# Mutating a minibinder against a Paenibacillus DUF2007 protein

The target is a DUF2007 domain-containing protein from Paenibacillus.

Target sequence: MFKDRDKAIVRFSGEKEALRAVSSLLVDREVDFVFHKDKGGYLRTIDMLERKAWIALHKELAEKHPALEIKLW

Starting binder sequence: EFEFEYEFDERFVERLARVAAEDFRERGLKPDPKEIRSKLRRVLRAAAREPPDTIAFFNLMGDDDVAWVVVWITREGGRRRVRVEVAPRPPR

Predicted starting complex, target first:
């Protein structure tokens, strides 16, 4: 259950420009990821991120990309 | 030149690791071939499970983020194609 975990695989969905911003930030943070083009495209981390890490990533991106969606797997 | 459909073997890994290590040495780095091979093996296994229309990005060097492995998973004429490239920076 995701509620009980401090780590999760993180999926980002949004416009192409938002996903490019996500990818650039993940590269800077040395986070491995996958970009899947199907159905409008999404970006997913390969390794689990700690809760503090993905909260920080989303917070940093949300101001410029308010439609950016984050989901945990 | 580094491509496979579904599976790869150790020779594929060794060839790709050699190319990566040569690239790192040209940049003045001291790559550890065993670490590179180990990382590539893990990366390629992970990428092989992804569906077509996927691009996977993996950091190849530890502390410095000197290079990335980019894996393109596509479908060409109904056939799966996995192409692997070592690059200094993922596309933006």
């Amino acid at each position: 259950m995701f509620k009980d975990r401090d780590k999760a695989i993180v999926r980002f969905s949004g416009e192409k420009e938002a996903l490019r911003a996500v990818s650039s930030l993940l590269v800077d943070r040395e986070v491995d990821f996958v970009f899947h083009k199907d159905k409008g495209g999404y970006l997913r981390t390969i390794d689990m991120l700690e809760r503090k890490a993905w909260i920080a990533l989303h917070k940093e991106l949300a101001e410029k990309h308010p439609a950016l969606e984050i989901k945990l797997w | 030149e580094f491509e496979f459909e579904y599976e790869f073997d150790e020779r594929f890994v060794e060839r790709l690791a050699r190319v990566a290590a040569e690239d790192f040495r040209e940049r003045g780095l001291k790559p550890d071939p065993k670490e590179i091979r180990s990382k590539l093996r893990r990366v390629l296994r992970a990428a092989a499970r992804e569906p077509p229309d996927t691009i996977a990005f993996f950091n190849l060097m530890g502390d410095d983020d000197v290079a990335w492995v980019v894996v393109w998973i596509t479908r060409e004429g109904g056939r799966r194609r996995v192409r692997v490239e070592v690059a200094p920076r993922p596309p933006r």

All structures and binding outcomes described here are computed predictions, not measurements.

## The second helix and second strand

The first design introduces A46V+M61R, in the binder's second helix and second strand respectively. Neither original residue makes steady contact with the target. Predicted binding improves, and this design becomes the baseline, the best so far and the parent of subsequent designs. R61 forms a salt bridge with target E30, while V46 only grazes target V34 and I46. Binder N59 gains hydrogen bonds to target E30 and D32, although binder E50 stops packing against target V34. The new charge pair is a plausible cause, but neither mutation is tested alone.

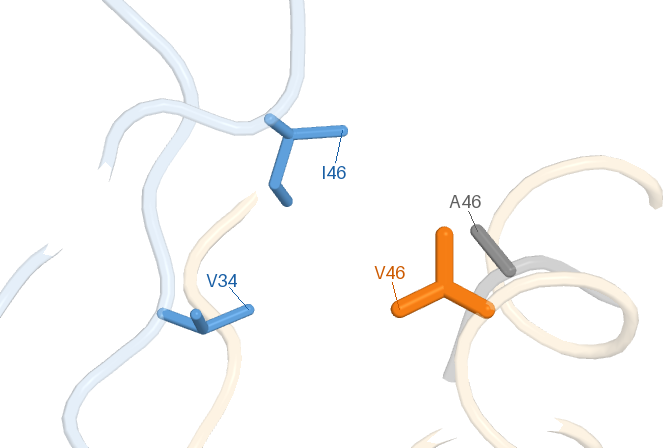
A46V beside target V34 and I46, with the old side chain in gray, the new one in orange and target residues in blue. Dashes in these pictures mark polar contacts in a single prediction; the text goes by what most predictions agree on, which may be fewer bonds.

F58K+R61W replaces a strand phenylalanine that rests on target D32 and I46, along with the arginine paired with E30. The calculation places this design far below the baseline, with no reliable binding pose. Losing both a nonpolar contact and a salt bridge may be responsible.

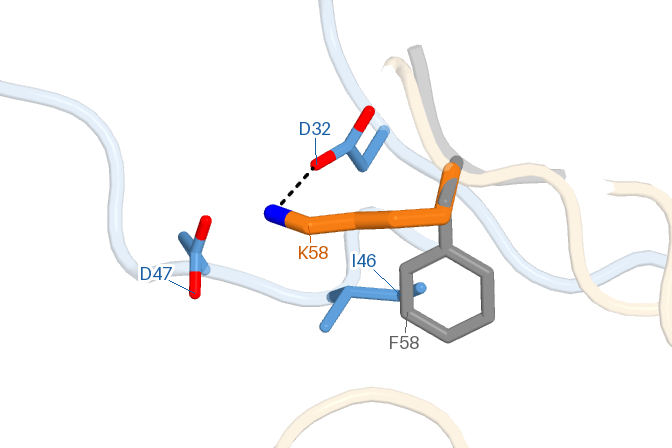
F58K with target D32, I46 and D47.

## The loop at position 50 and its neighbors

E50M+F57T alters a loop and the strand that follows. Binder E50 hydrogen-bonds to target H36 and forms a salt bridge with R44, while binder F57 meets target F33 through both backbone hydrogen bonding and packing. This binder is predicted to underperform the baseline by a wide margin and cannot be placed with confidence. Methionine lacks the charge and threonine the ring, so either could contribute.

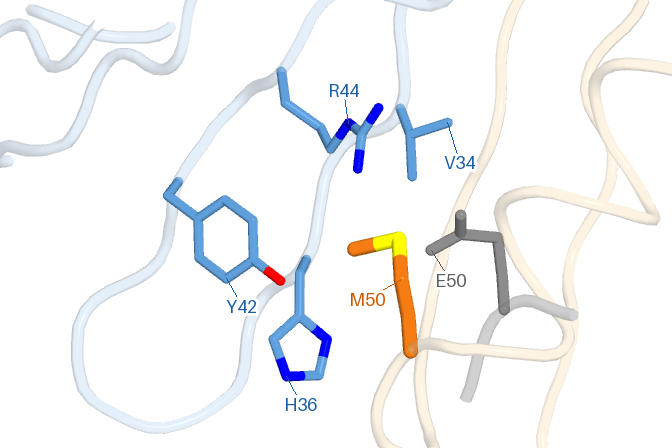
E50M with target V34, H36, Y42 and R44.

E50G removes the side chain that engages target H36 and R44. The computed effect on binding is strongly unfavorable. Glycine makes no lasting contact, and binder F58 leaves target I46. New contacts from binder P51, D53 and R89 to target D38, K37 and D28, respectively, apparently cannot compensate. Glutamate probably anchors the loop, which glycine may also make more flexible.

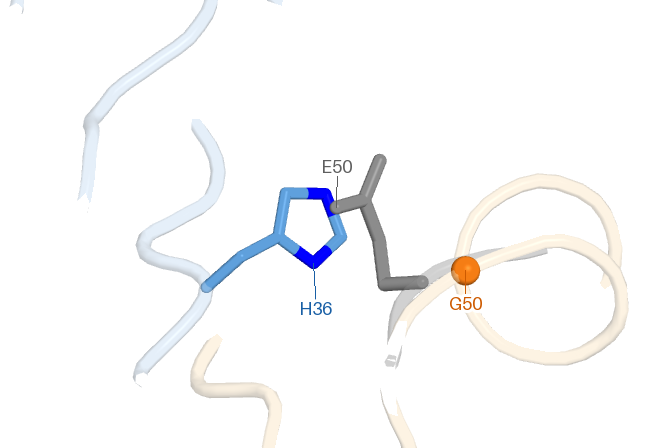
E50G near target H36, with the old binder superimposed on the new pose.

E50Y+I55P replaces the same glutamate and a strand residue whose backbone hydrogen-bonds to that of target F35. The prediction flags a large loss of affinity, and no dependable pose emerges. Tyrosine cannot supply the salt bridge, and proline, lacking an amide hydrogen, generally disrupts strand pairing.

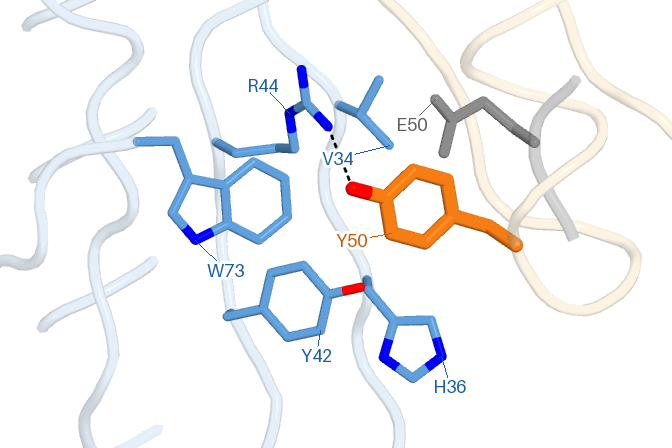
E50Y with target V34, H36, Y42, R44 and W73.

E50R reverses the charge of the residue paired with target R44. Upon this mutation, the complex is expected to form far less readily. Arginine lies against target H36 and hydrogen-bonds to Y42, but the salt bridge is gone. Despite some new packing elsewhere, binder P51 and F58 lose contact with target H36 and I46, respectively. The site appears to favor an acid opposite R44.

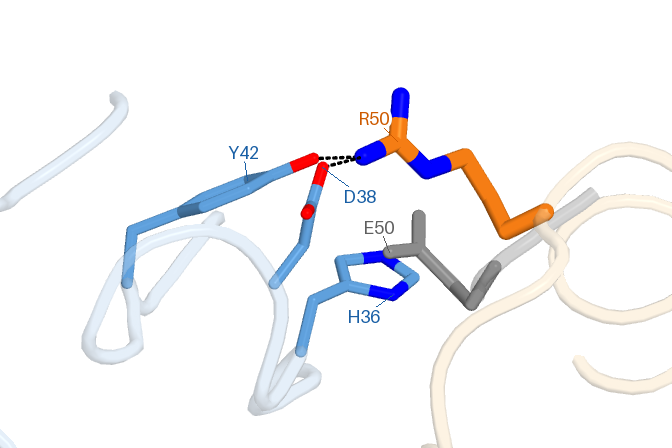
E50R with target H36, D38 and Y42, the old binder superimposed on the new pose.

R42K+E50D preserves both charges, changing the binder's helical partner of target D47 and its loop partner of R44. Predicted binding deteriorates sharply. K42 retains the bridge to D47 and packs against target I46. D50 contacts H36 but no longer pairs with R44, and binder P51 and F58 lose the same contacts as with E50R. Aspartate may be too short, although the lysine's contribution cannot be separated.

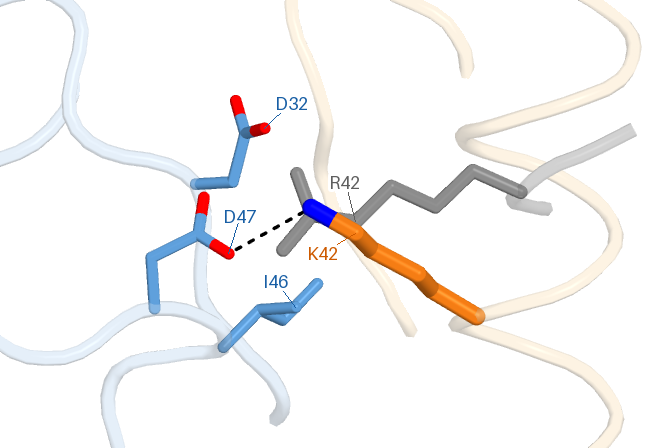
R42K with target D32, I46 and D47.

## The aromatic residues and the strand pairing

F57K+F58N replaces the adjacent phenylalanines that cover target F33 on one hand, and D32 and I46 on the other. The model ranks this design well beneath the baseline. K57 preserves both the backbone pairing and the packing with F33, whereas N58 touches only D32. Polar side chains probably bury these nonpolar surfaces less effectively than rings do.

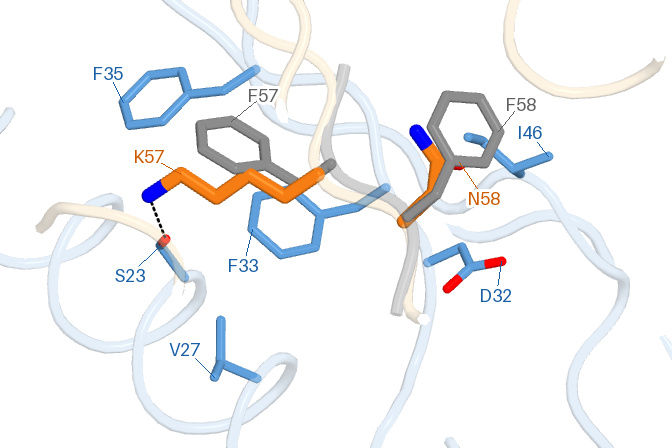
F57K+F58N with target S23, V27, D32, F33, F35 and I46.

W68F shrinks a residue in the binder's third strand that lies against target V27 and E30. The resulting binder is predicted to fall far short of the baseline. F68 has no persistent target contact, and binder P90 also loses V27, although binder R89 gains a hydrogen bond to that residue's backbone. Aromatic character alone seems insufficient without the reach of tryptophan's larger ring system.

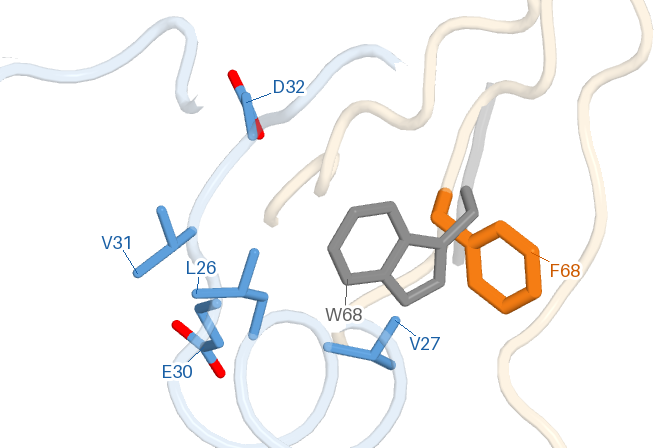
W68F with target L26, V27, E30, V31 and D32.

D53G lies at the start of the binder's second strand, where aspartate makes a backbone-to-backbone hydrogen bond with target K37. The computed effect is roughly neutral, and the mutation is not carried forward. Glycine only brushes the target from F35 to D38, suggesting that neither the aspartate side chain nor a firm contact here is essential.

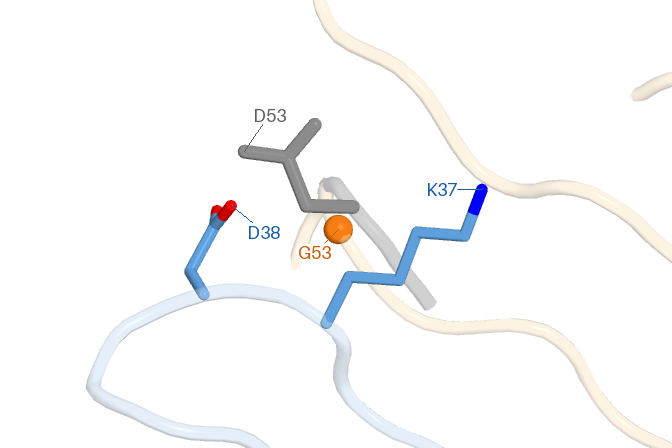
D53G with target K37 and D38.

K39R+N59M changes two partners of target D32. Binder K39 forms a salt bridge with it from the second helix, while N59 hydrogen-bonds to it and to the backbone of target E30, against which it also packs. A large drop in affinity is predicted, and the binding pose is uncertain. Methionine cannot reproduce asparagine's side-chain hydrogen bonds, but the bulkier head of arginine may also interfere.

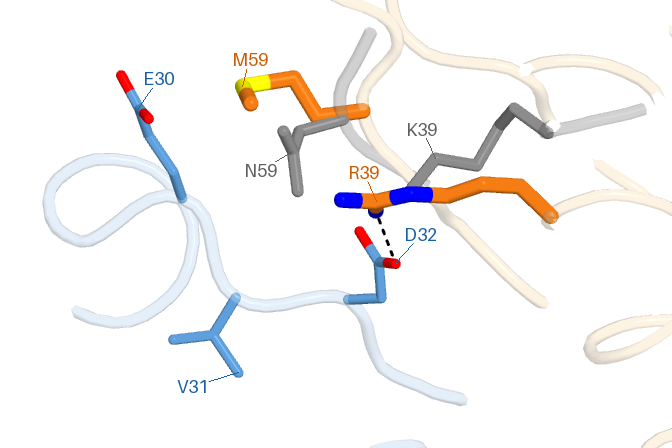
K39R+N59M with target E30, V31 and D32.

F57M substitutes a flexible nonpolar chain for the ring on target F33. The modelled complex forms less readily than the baseline. M57 keeps both interactions with F33, but binder D53 loses its backbone bond to target K37 and binder N59 its packing on E30. A rigid ring may seat the strand better, consistent with the results for the designs containing threonine or lysine here.

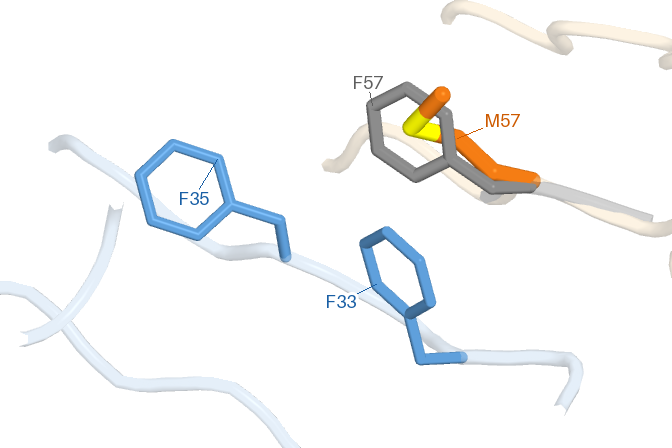
F57M with target F33 and F35.

## The polar residues of the strand and loop

T54A+R61E acts near both ends of the binder's second strand. T54 packs against target V34 and H36 and hydrogen-bonds to the latter, while R61 pairs with E30. Computed binding deteriorates severely, leaving no trustworthy pose. Alanine lacks the hydroxyl and glutamate would face a like charge, so both mutations are plausible causes.

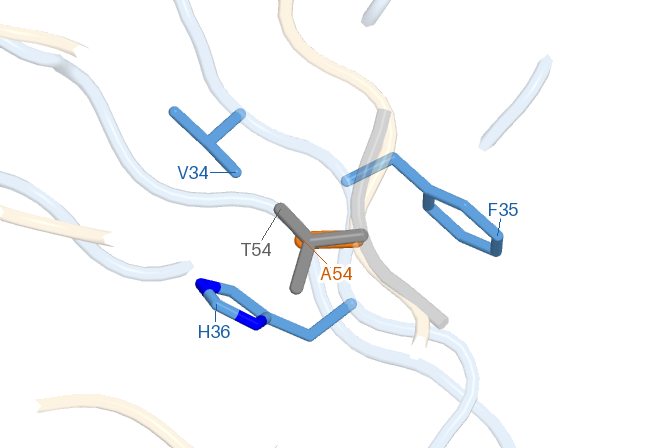
T54A with target V34, F35 and H36.

N59S shortens the binder residue that hydrogen-bonds to target D32 and the E30 backbone. The prediction places this design above the baseline, and it becomes the new baseline, retaining A46V+M61R. Serine makes the same kinds of hydrogen bond and still packs against E30, so the contacts do not explain the gain. A smaller polar group may simply fit with less strain.

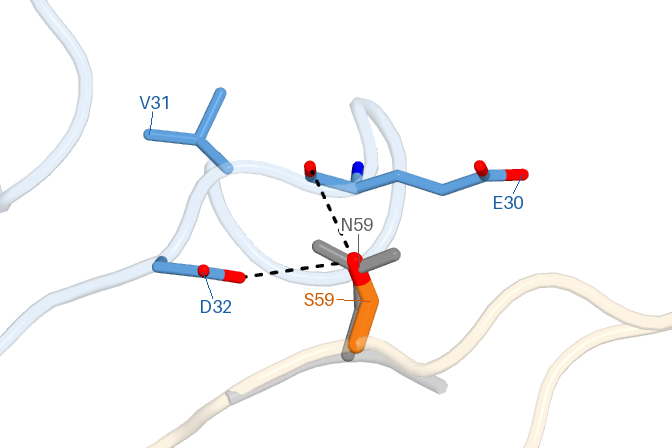
N59S with target E30, V31 and D32.

E50G+T54A removes the binder's acidic partner for target R44 together with the threonine on V34 and H36. This binder is expected to perform much worse than the new baseline. Both small residues merely skim the target. Binder V46 and P51 gain packing, but binder K39 and R42 lose interactions with target D32, and F58 loses I46. Removing two neighboring anchors probably lets the interface shift.

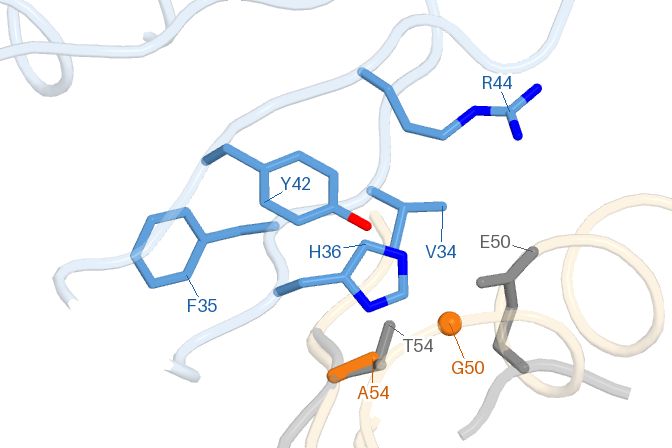
E50G+T54A with target V34, F35, H36, Y42 and R44.

T54A alone tests the threonine's packing on target V34 and H36 and its hydrogen bond to H36. The predicted effect is markedly unfavorable. Alanine retains only the packing on H36. Binder R42 also loses its salt bridge with target D32 while gaining a hydrogen bond to the I46 backbone. Threonine's combination of a methyl and a hydroxyl appears well suited to adjacent valine and histidine residues.

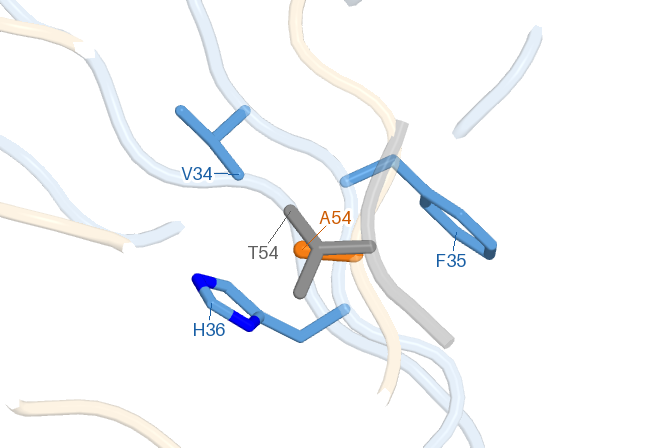
T54A on its own, with target V34, F35 and H36.

E50G, now on the baseline containing S59, again replaces the partner of target R44. The calculation signals a loss of affinity, clear though less severe than on the earlier baseline. Glycine has no stable contact. Binder P51 gains target D38, but K39 and R42 give up interactions with D32, and F58 leaves I46. This again suggests that glutamate helps position the wider interface.

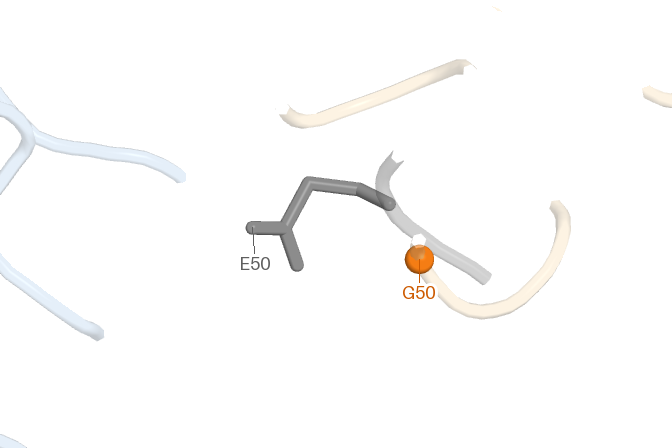
E50G, with the old binder superimposed on the new pose.

## What the target asks of a binder

The best design carries A46V+M61R+N59S. It has a confidently modelled interface and is predicted to bind far better than the starting binder.

Final binder sequence: EFEFEYEFDERFVERLARVAAEDFRERGLKPDPKEIRSKLRRVLRVAAREPPDTIAFFSLRGDDDVAWVVVWITREGGRRRVRVEVAPRPPR

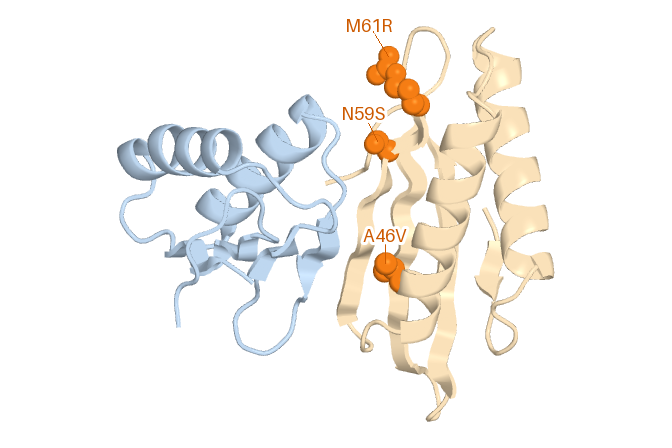
The final complex, with the target in pale blue, the binder in pale orange and side chains that differ from the start as orange spheres.

The predictions favor a binder strand that pairs with the target's backbone, chiefly through positions 55 and 57 opposite target F35 and F33. Along that strand, they favor threonine at 54 against V34 and H36, phenylalanine at 57 against F33, and a small hydrogen-bonding residue at 59 beside E30 and D32. Tryptophan at binder position 68 is preferred for reaching target V27. Phenylalanine at 58 covers target I46, although it is only ever replaced alongside another mutation. Position 53 tolerates glycine.

Complementary charges surround this core. The best supported is binder E50 opposite target R44, since every design that replaces it is predicted to bind worse. Binder K39, R42 and R61 meet the target's acidic D32, D47 and E30, though their individual contributions are not isolated.

The predictions argue against removing or reversing the charge at 50, trimming the side chains at 54 or 68, and giving up the ring at 57. With less certainty, because the evidence comes from paired mutations, they also discourage aspartate at 50, proline at 55, polar residues at 58, methionine at 59, and tryptophan or glutamate at 61.